A surface built largely from loops poses an awkward chemical problem: charged side chains, exposed backbone and small nonpolar patches lie close together, and each calls for a different partner. The site here was such a surface, on a Burkholderiaceae protein with an HNH endonuclease signature motif.

Target sequence, possibly a single domain: MSVEVRQEQPAFRKAVFEAYGRRCAVSGCDIPEVLEAAHLRGRNWRSGHNAATDGILLRRDLHTLYDRELLELSDGFARFSPRVAHHYAHLEGVSTR

Starting binder, a 63-residue minibinder: MEELIIMLIILYINIIKLMKRYKELKASGSSEEEIREAGRRIIYQMRRMAETMEQLRRALESQ

Computed backbone of the complex, before any changes:
């Protein structure tokens, strides 16, 4: 068994990095070792959505919050769940356009 | 419950900071787009505060 679906991830990562100027869309972090290309909700890899416009560049912790629905981005603003807002107060309502 | 109260405090502090920034941008003659973006951020916090207050009201009424 090969892990054949992994071949598209590097191209997607590269495209998203370039589209976001190699910075986290929320925090502005530019340390690539902790940045990840996240698929926007409704834009999953299996649905054929792997262009830069299907992703957003996020610091790893913010990507985890996004996947767990503790961070929402659909309004073009970073919206944190009250559960975690105390730790991310400085990022609440930051524009992600 | 405490999370909602803390959220309200966060939103309030953000509004204060953003209002100061908004006034600074207008005073410095910044672009209209920068000023409008700052305004949109303030409006976002205000809407979020209203939503959070409603969540708190419902939580108190349920128990």
């Amino acid at each position: 068994m090969s892990v054949e679906v992994r071949q598209e991830q590097p191209a997607f990562r590269k495209a998203v990095f370039e589209a976001y100027g190699r910075r986290c869309a929320v925090s502005g972090c530019d340390i690539p070792e902790v940045l990840e290309a996240a698929h926007l909700r409704g834009r999953n890899w299996r649905s054929g959505h792997n262009a830069a416009t299907d992703g957003i560049l996020l610091r790893r912790d913010l990507h985890t919050l996004y996947d767990r629905e503790l961070l929402e981005l659909s309004d073009g603003f970073a919206r944190f769940s009250p559960r975690v807002a105390h730790h991310y107060a400085h990022l609440e309502g930051v524009s992600t356009r | 419950m405490e999370e909602l109260i803390i959220m309200l405090i966060i939103l309030y502090i953000n509004i204060i900071k953003l209002m100061k920034r908004y006034k600074e941008l207008k005073a410095s003659g910044s672009s209209e787009e920068e000023i409008r973006e700052a305004g949109r951020r303030i409006i976002y916090q205000m809407r979020r505060m209203a939503e959070t207050m409603e969540q708190l009201r419902r939580a108190l009424e349920s128990q």

All structures and binding outcomes here were computed, and none was measured. At the start, the binder's first helix lay against the target's Pro82, Arg83, Ala85 and Ala89, while its second ran along the loops around Arg79 and Glu92. Each round mutated the best design so far.

## Round 1: Position 38

Under the Ala38 to Val mutation, interaction with the target was predicted to be favoured. Neither side chain, on the second helix, made steady contact with the target. Nearby, the binder's Glu37 lost its hydrogen bond to the target's Ser95, and its Arg41 let go of Gly93 and Val94. These losses do not explain the gain. Val38 was carried forward.

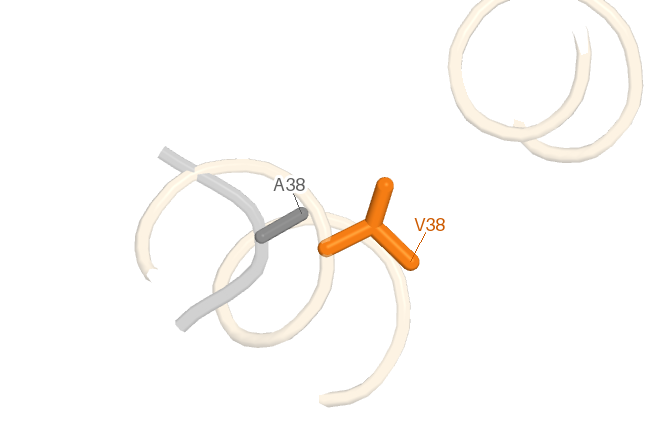
Ala38 to Val, with no target residue near enough to draw; close-ups show old side chains in gray, new ones in orange and target residues in blue. In every panel, a dashed line is a polar contact in that particular model; the discussion ignores those that don't recur across predictions.

## Round 2: Position 48

The predicted effect of Arg48 to Asn on binding, judged against the best design so far, was a large reduction. From the second helix, Arg48 had formed a salt bridge with the target's Glu92, hydrogen-bonded to the Phe80 backbone and lain against Arg79 despite their like charges. The variant had no reliable placement on the target. Short, neutral asparagine presumably could not replace that reach and charge.

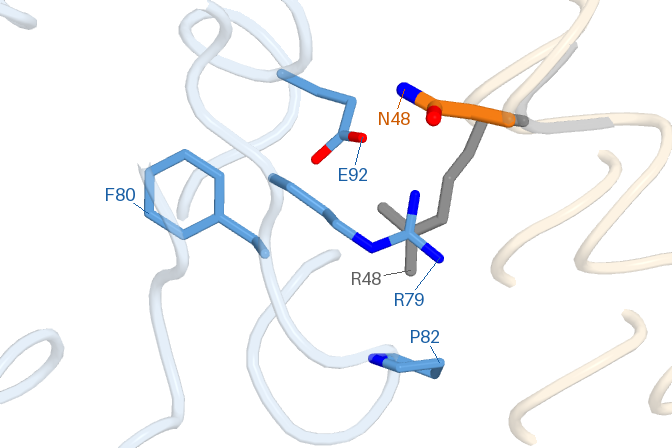
Arg48 to Asn, overlaid on the earlier design's pose, with target Arg79, Phe80, Pro82 and Glu92.

## Round 3: Position 48 again

Arg48 to Ile pushed predicted binding sharply downward. Isoleucine still touched the target's Arg79 but could form neither the salt bridge nor the hydrogen bond. The binder's Tyr44 and Gln45 also lost their bonds to Glu92, and new contacts elsewhere did not compensate. Packing alone seemed insufficient here, so Arg48 stayed.

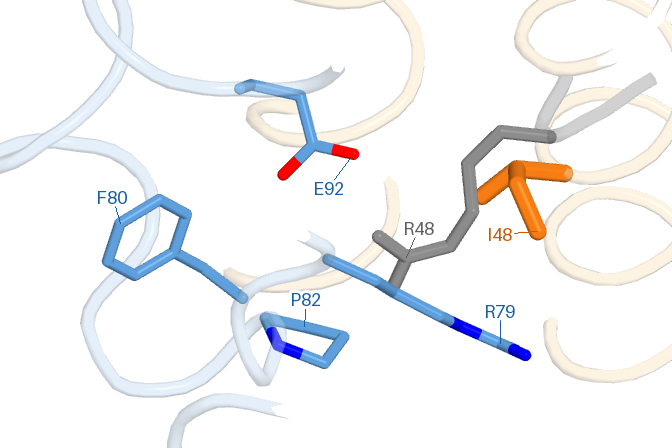
Arg48 to Ile, with target Arg79, Phe80, Pro82 and Glu92.

## Round 4: Position 7

Relative to the best design so far, Met7 to Ser made a far poorer predicted binder. Methionine had reached from the first helix to the target's Pro82, Ala85 and Glu92; with serine, no dependable complex emerged. A small polar group probably left this largely nonpolar patch uncovered.

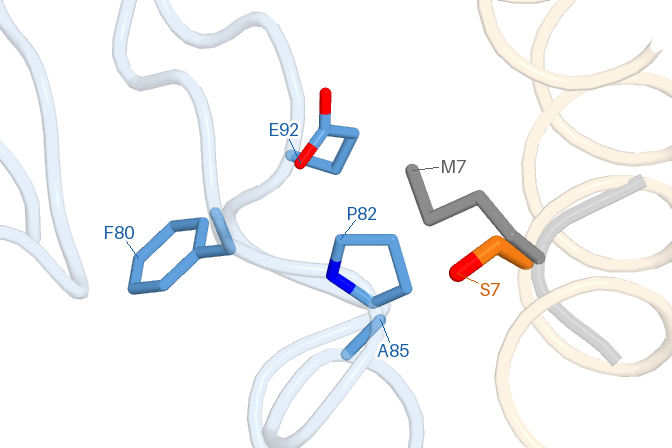
Met7 to Ser, with target Phe80, Pro82, Ala85 and Glu92.

## Round 5: Position 45

Gln45 to His was expected to leave the binder holding the target more tightly. Glutamine's hydrogen bond to the target's Glu92 backbone gave way to histidine resting against that residue. One helical turn away, the binder's Arg41 gained hydrogen bonds to the His90 and Glu92 backbones and packed against Gly93. The benefit may therefore have come partly through this neighbour. His45 was kept.

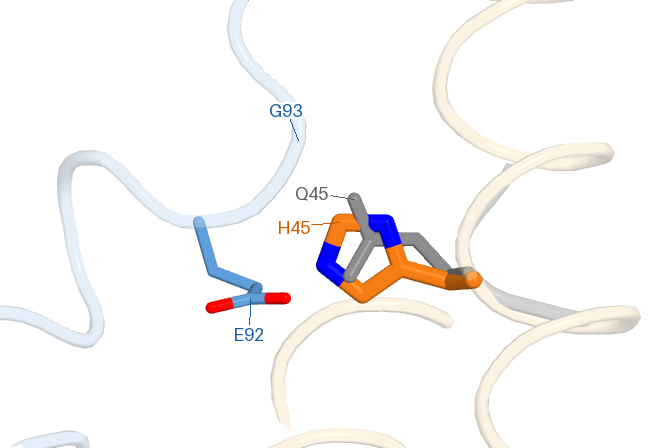
Gln45 to His, with target Glu92 and Gly93.

## Round 6: Position 46

With Met46 to Lys, predicted affinity stayed about level with the best design so far. Although next to His45, neither residue engaged the target steadily, which probably explains why the added charge mattered little. Met46 remained.

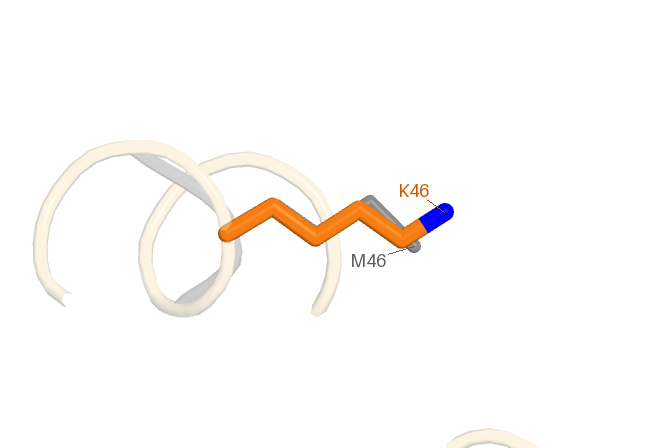
Met46 to Lys, with no target residue close enough to draw.

## Round 7: Position 8

Under Leu8 to Ile, the modelled interaction was essentially unaffected. This exchanged similar hydrophobic side chains at a first-helix position with no lasting target contact, and it was not adopted.

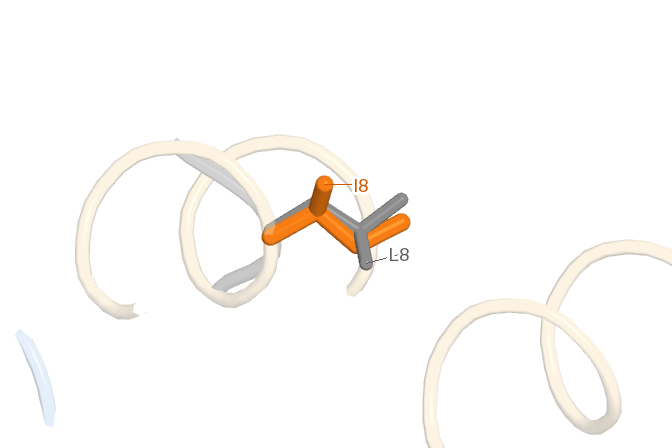
Leu8 to Ile, with no target residue close enough to draw.

## Round 8: Position 28

The computed effect of Ser28 to Ala on binding was roughly neutral. Neither residue, late in the first helix, held any steady target contact. The binder's Arg41 lost its bond to the target's His90 backbone, suggesting that this particular bond was dispensable. Ser28 stayed.

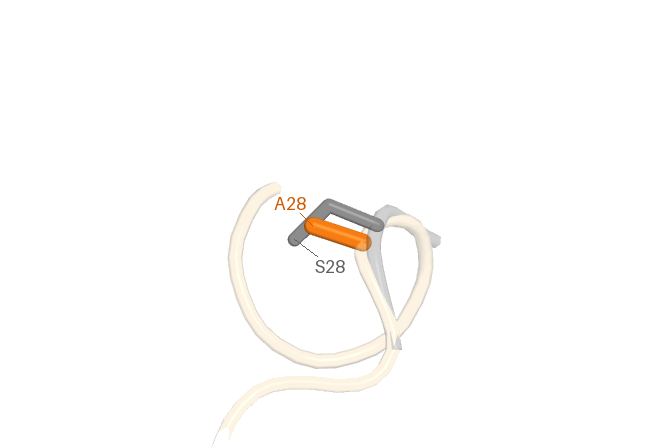
Ser28 to Ala, with no target residue close enough to draw.

## Round 9: Positions 7, 19 and 50

Together, Met7 to Leu, Met19 to Lys and Ala50 to Pro pushed predicted binding upward. Leucine kept a hydrophobic contact with the target's Pro82 but gave up Ala85 and Glu92. Positions 19 and 50 had no steady target contact before or after, and proline usually strains a helix. The contacts offer no clear explanation, and no single mutation can take the credit. All three were carried forward.

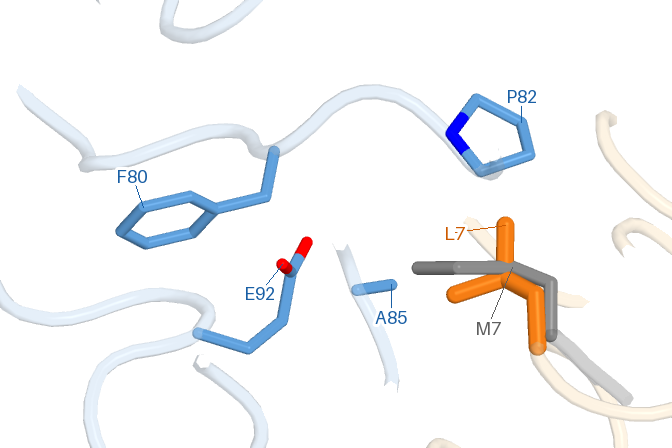
Met7 to Leu, with target Phe80, Pro82, Ala85 and Glu92.

## Round 10: Positions 4, 6 and 37

Leu4 to Asp, Ile6 to Ala and Glu37 to Arg gave a roughly equivalent predicted binder. Asp4 only grazed the target's Pro82, where leucine had packed, and Ala6 lost a faint touch on His86. Glu37, by now bonded to the Ser95 backbone, gave way to an arginine that merely brushed it. These contacts appeared peripheral, though opposing effects could have cancelled. None of the mutations was kept.

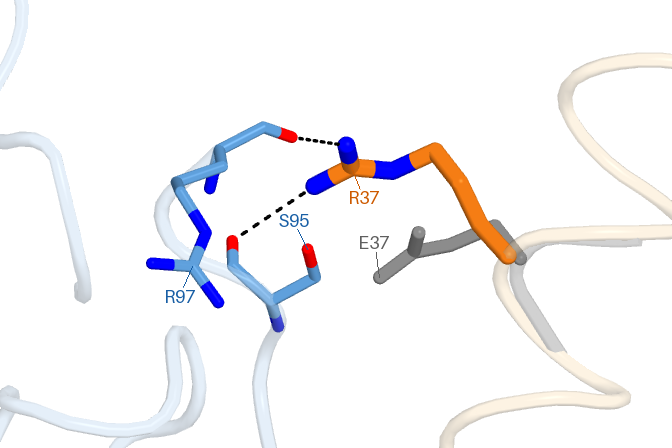
Glu37 to Arg, with target Ser95 and Arg97.

## Round 11: Position 10

Ile10 to Val was expected to leave binding about as tight as before. Isoleucine had covered Ala85, His86 and Ala89 on the target's helix, whereas the shorter valine reached only Ala89. A smaller hydrophobic contact apparently sufficed, but Ile10 was retained.

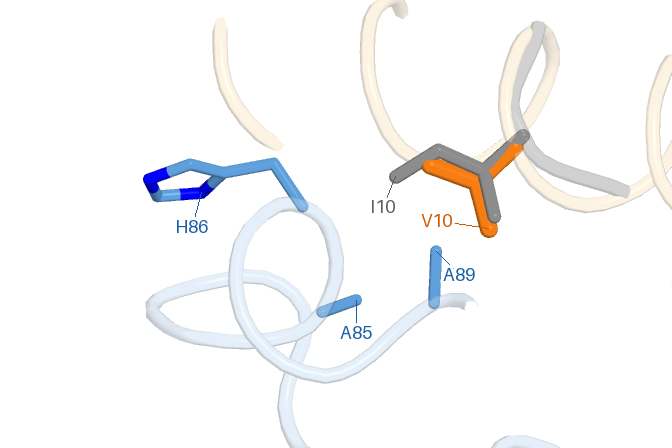
Ile10 to Val, with target Ala85, His86 and Ala89.

## Round 12: Positions 7, 41 and 48

With Leu7 to Thr, Arg41 to Gln and Arg48 to Leu, predicted affinity sank far below the best design so far. No credible binding arrangement remained. The original residues had engaged the target's Pro82, the His90 to Val94 stretch, and Arg79, Phe80 and Glu92, respectively. Losing Arg48 might have been enough, given rounds 2 and 3, but the contributions could not be separated.

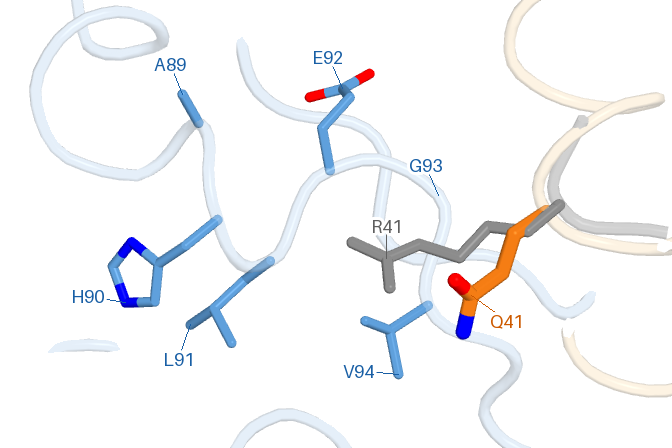
Arg41 to Gln, overlaid on the earlier design's pose, with target Ala89 through Val94.

## Round 13: Position 45

Under His45 to Phe, interaction with the target was predicted to be disfavoured. Phenylalanine packed against the target's Gly93 as well as Glu92, but other contacts shifted. The binder's Asn14 lost its bond to the Ala89 backbone, Ile10 traded His86 for Glu92, Arg41 switched a backbone bond from His90 to Gly93, and Glu37 gained a bond to Ser95. Histidine's smaller, polar ring perhaps suited this loop better, and it stayed.

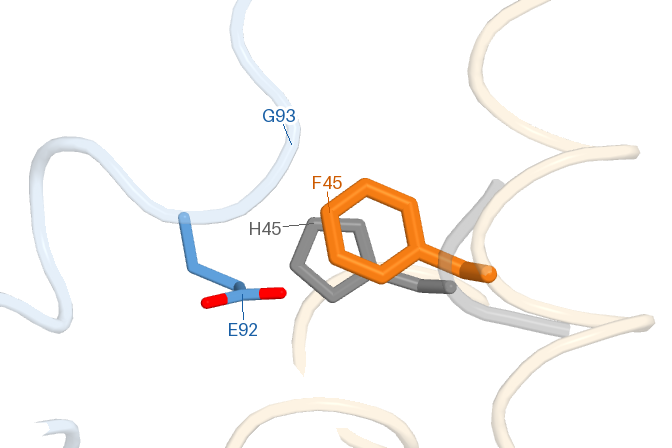
His45 to Phe, with target Glu92 and Gly93.

## Round 14: Positions 6, 10 and 44

The combined effect of Ile6 to Tyr, Ile10 to Lys and Tyr44 to His was a large reduction in predicted binding. Tyr6 packed more fully against the target's His86, while Lys10 retained only Ala89. His44 preserved tyrosine's hydrogen bond to Glu92 and its packing there and on Gly93, but no longer reached Phe77 or Arg79. Either that lost aromatic coverage or a charge on the alanine patch could have been costly.

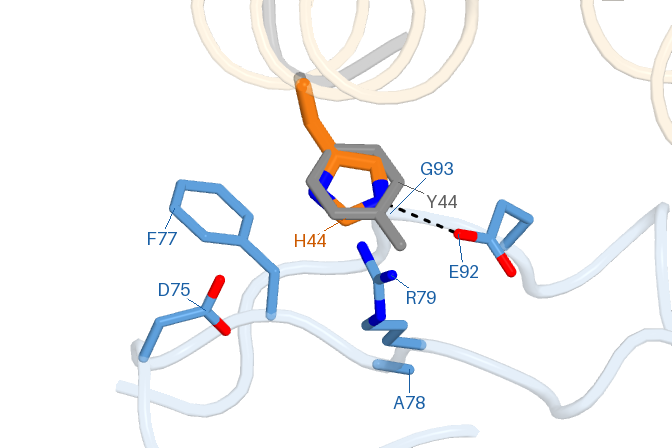
Tyr44 to His, with target Asp75, Phe77, Ala78, Arg79, Glu92 and Gly93.

## Round 15: Position 3

Glu3 to Gln moved predicted binding essentially nowhere. Both side chains, near the start of the first helix, lay against the target's Pro82 and Arg83. Their shared shape seemingly mattered more than the negative charge. Glu3 remained.

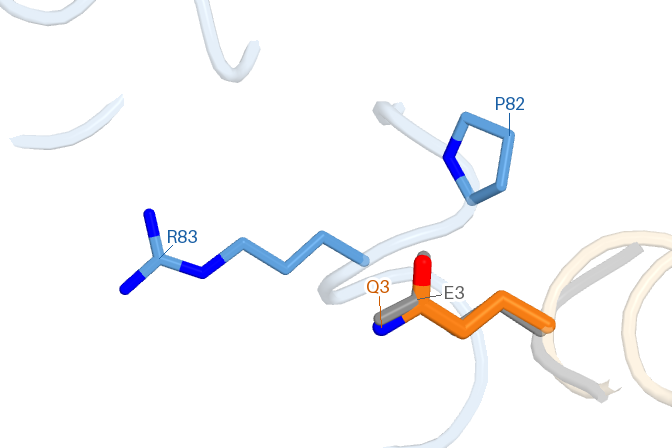
Glu3 to Gln, with target Pro82 and Arg83.

## Round 16: Positions 3, 11 and 45

Glu3 to Arg, Leu11 to Glu and His45 to Gln made a much poorer predicted binder, with no trustworthy placement on the target. Arg3 put a positive charge where glutamate had touched the target's Arg83, Glu11 put a negative one where leucine had grazed Glu92, and Gln45 undid round 5. Repulsion was plausible, but no mutation could be singled out.

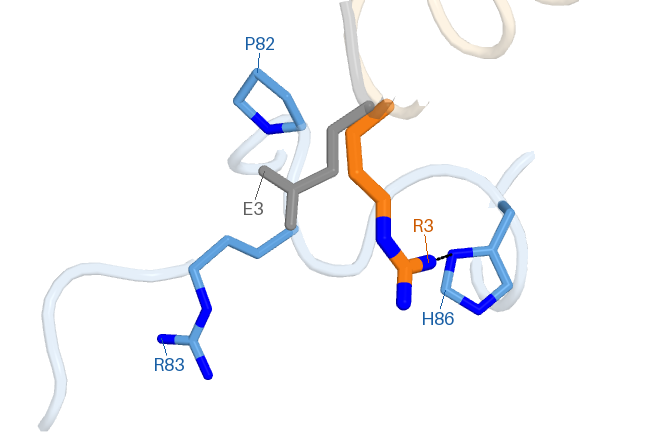
Glu3 to Arg, with target Pro82, Arg83 and His86.

## Round 17: Positions 4, 41 and 51

Leu4 to Ala, Arg41 to Glu and Glu51 to Arg were expected to leave the binder holding far less tightly. The complex was too uncertain for new contacts to be read. Alanine offered the target's Pro82 less surface, Glu41 could not donate arginine's hydrogen bonds to the backbone, and Arg51 replaced Arg79's salt-bridge partner with a like charge. The charge reversals were likely contributors, though neither was tested alone.

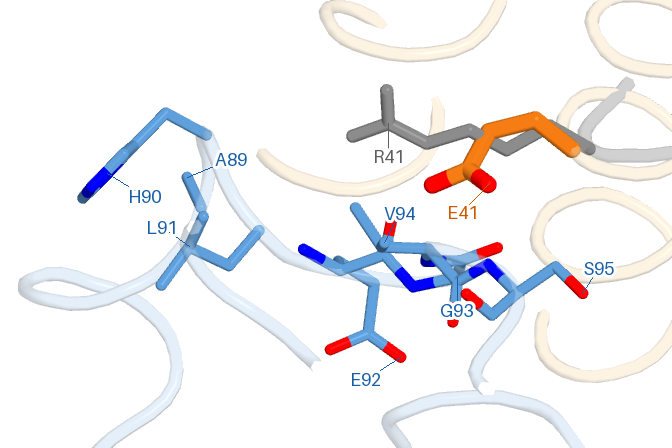
Arg41 to Glu, overlaid on the earlier design's pose, with target Ala89 through Ser95.

## Round 18: Positions 37, 41 and 48

With Glu37 to Trp, Arg41 to Phe and Arg48 to Tyr, predicted affinity fell far below the best design so far, and no convincing complex formed. The original side chains had bonded to the target's Phe80, His90, Glu92 and Ser95. Bulky rings probably could not reproduce this polar network, and again Arg48 was among the losses.

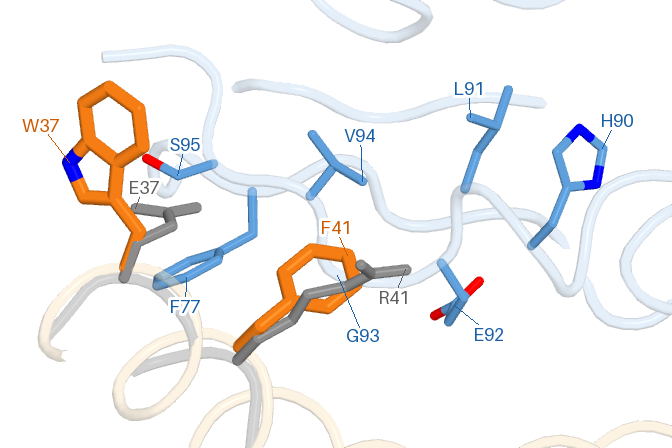
Arg41 to Phe and Glu37 to Trp, overlaid on the earlier design's pose, with target Phe77 and His90 through Ser95.

## The final design and what the target wants

The best design overall came from round 9 and carried Leu7, Lys19, Val38, His45 and Pro50. It was predicted to bind far better than the start, with a confidently modelled interface.

Final sequence: MEELIILLIILYINIIKLKKRYKELKASGSSEEEIREVGRRIIYHMRRMPETMEQLRRALESQ

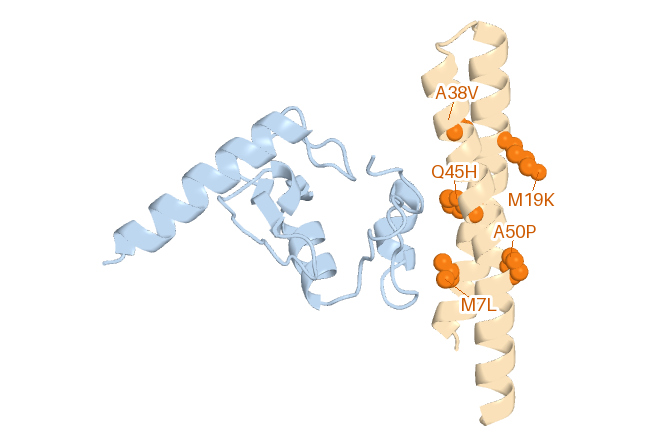
The final complex, with the target in pale blue, the binder in pale orange and side chains that differ from the start as orange spheres.

The predictions favour arginine at binder position 48, long and charged enough to join the target's Phe80 backbone and Glu92. They also favour histidine at 45 over glutamine or phenylalanine, and a sizeable hydrophobic residue at 7 against Pro82. Isoleucine or valine suits position 10 against Ala89, and glutamate or glutamine suits position 3.

On weaker evidence, since these changed only in groups, the predictions favour keeping Arg41 to bond with the loop backbone, Tyr44 to cover Phe77 and Arg79, and Glu51 to pair with Arg79. Positions 4, 6 and 37 appear more forgiving. They argue against replacing Arg48, putting a small polar residue at 7 and, more tentatively, introducing like charges opposite the target's Arg79, Arg83 or Glu92.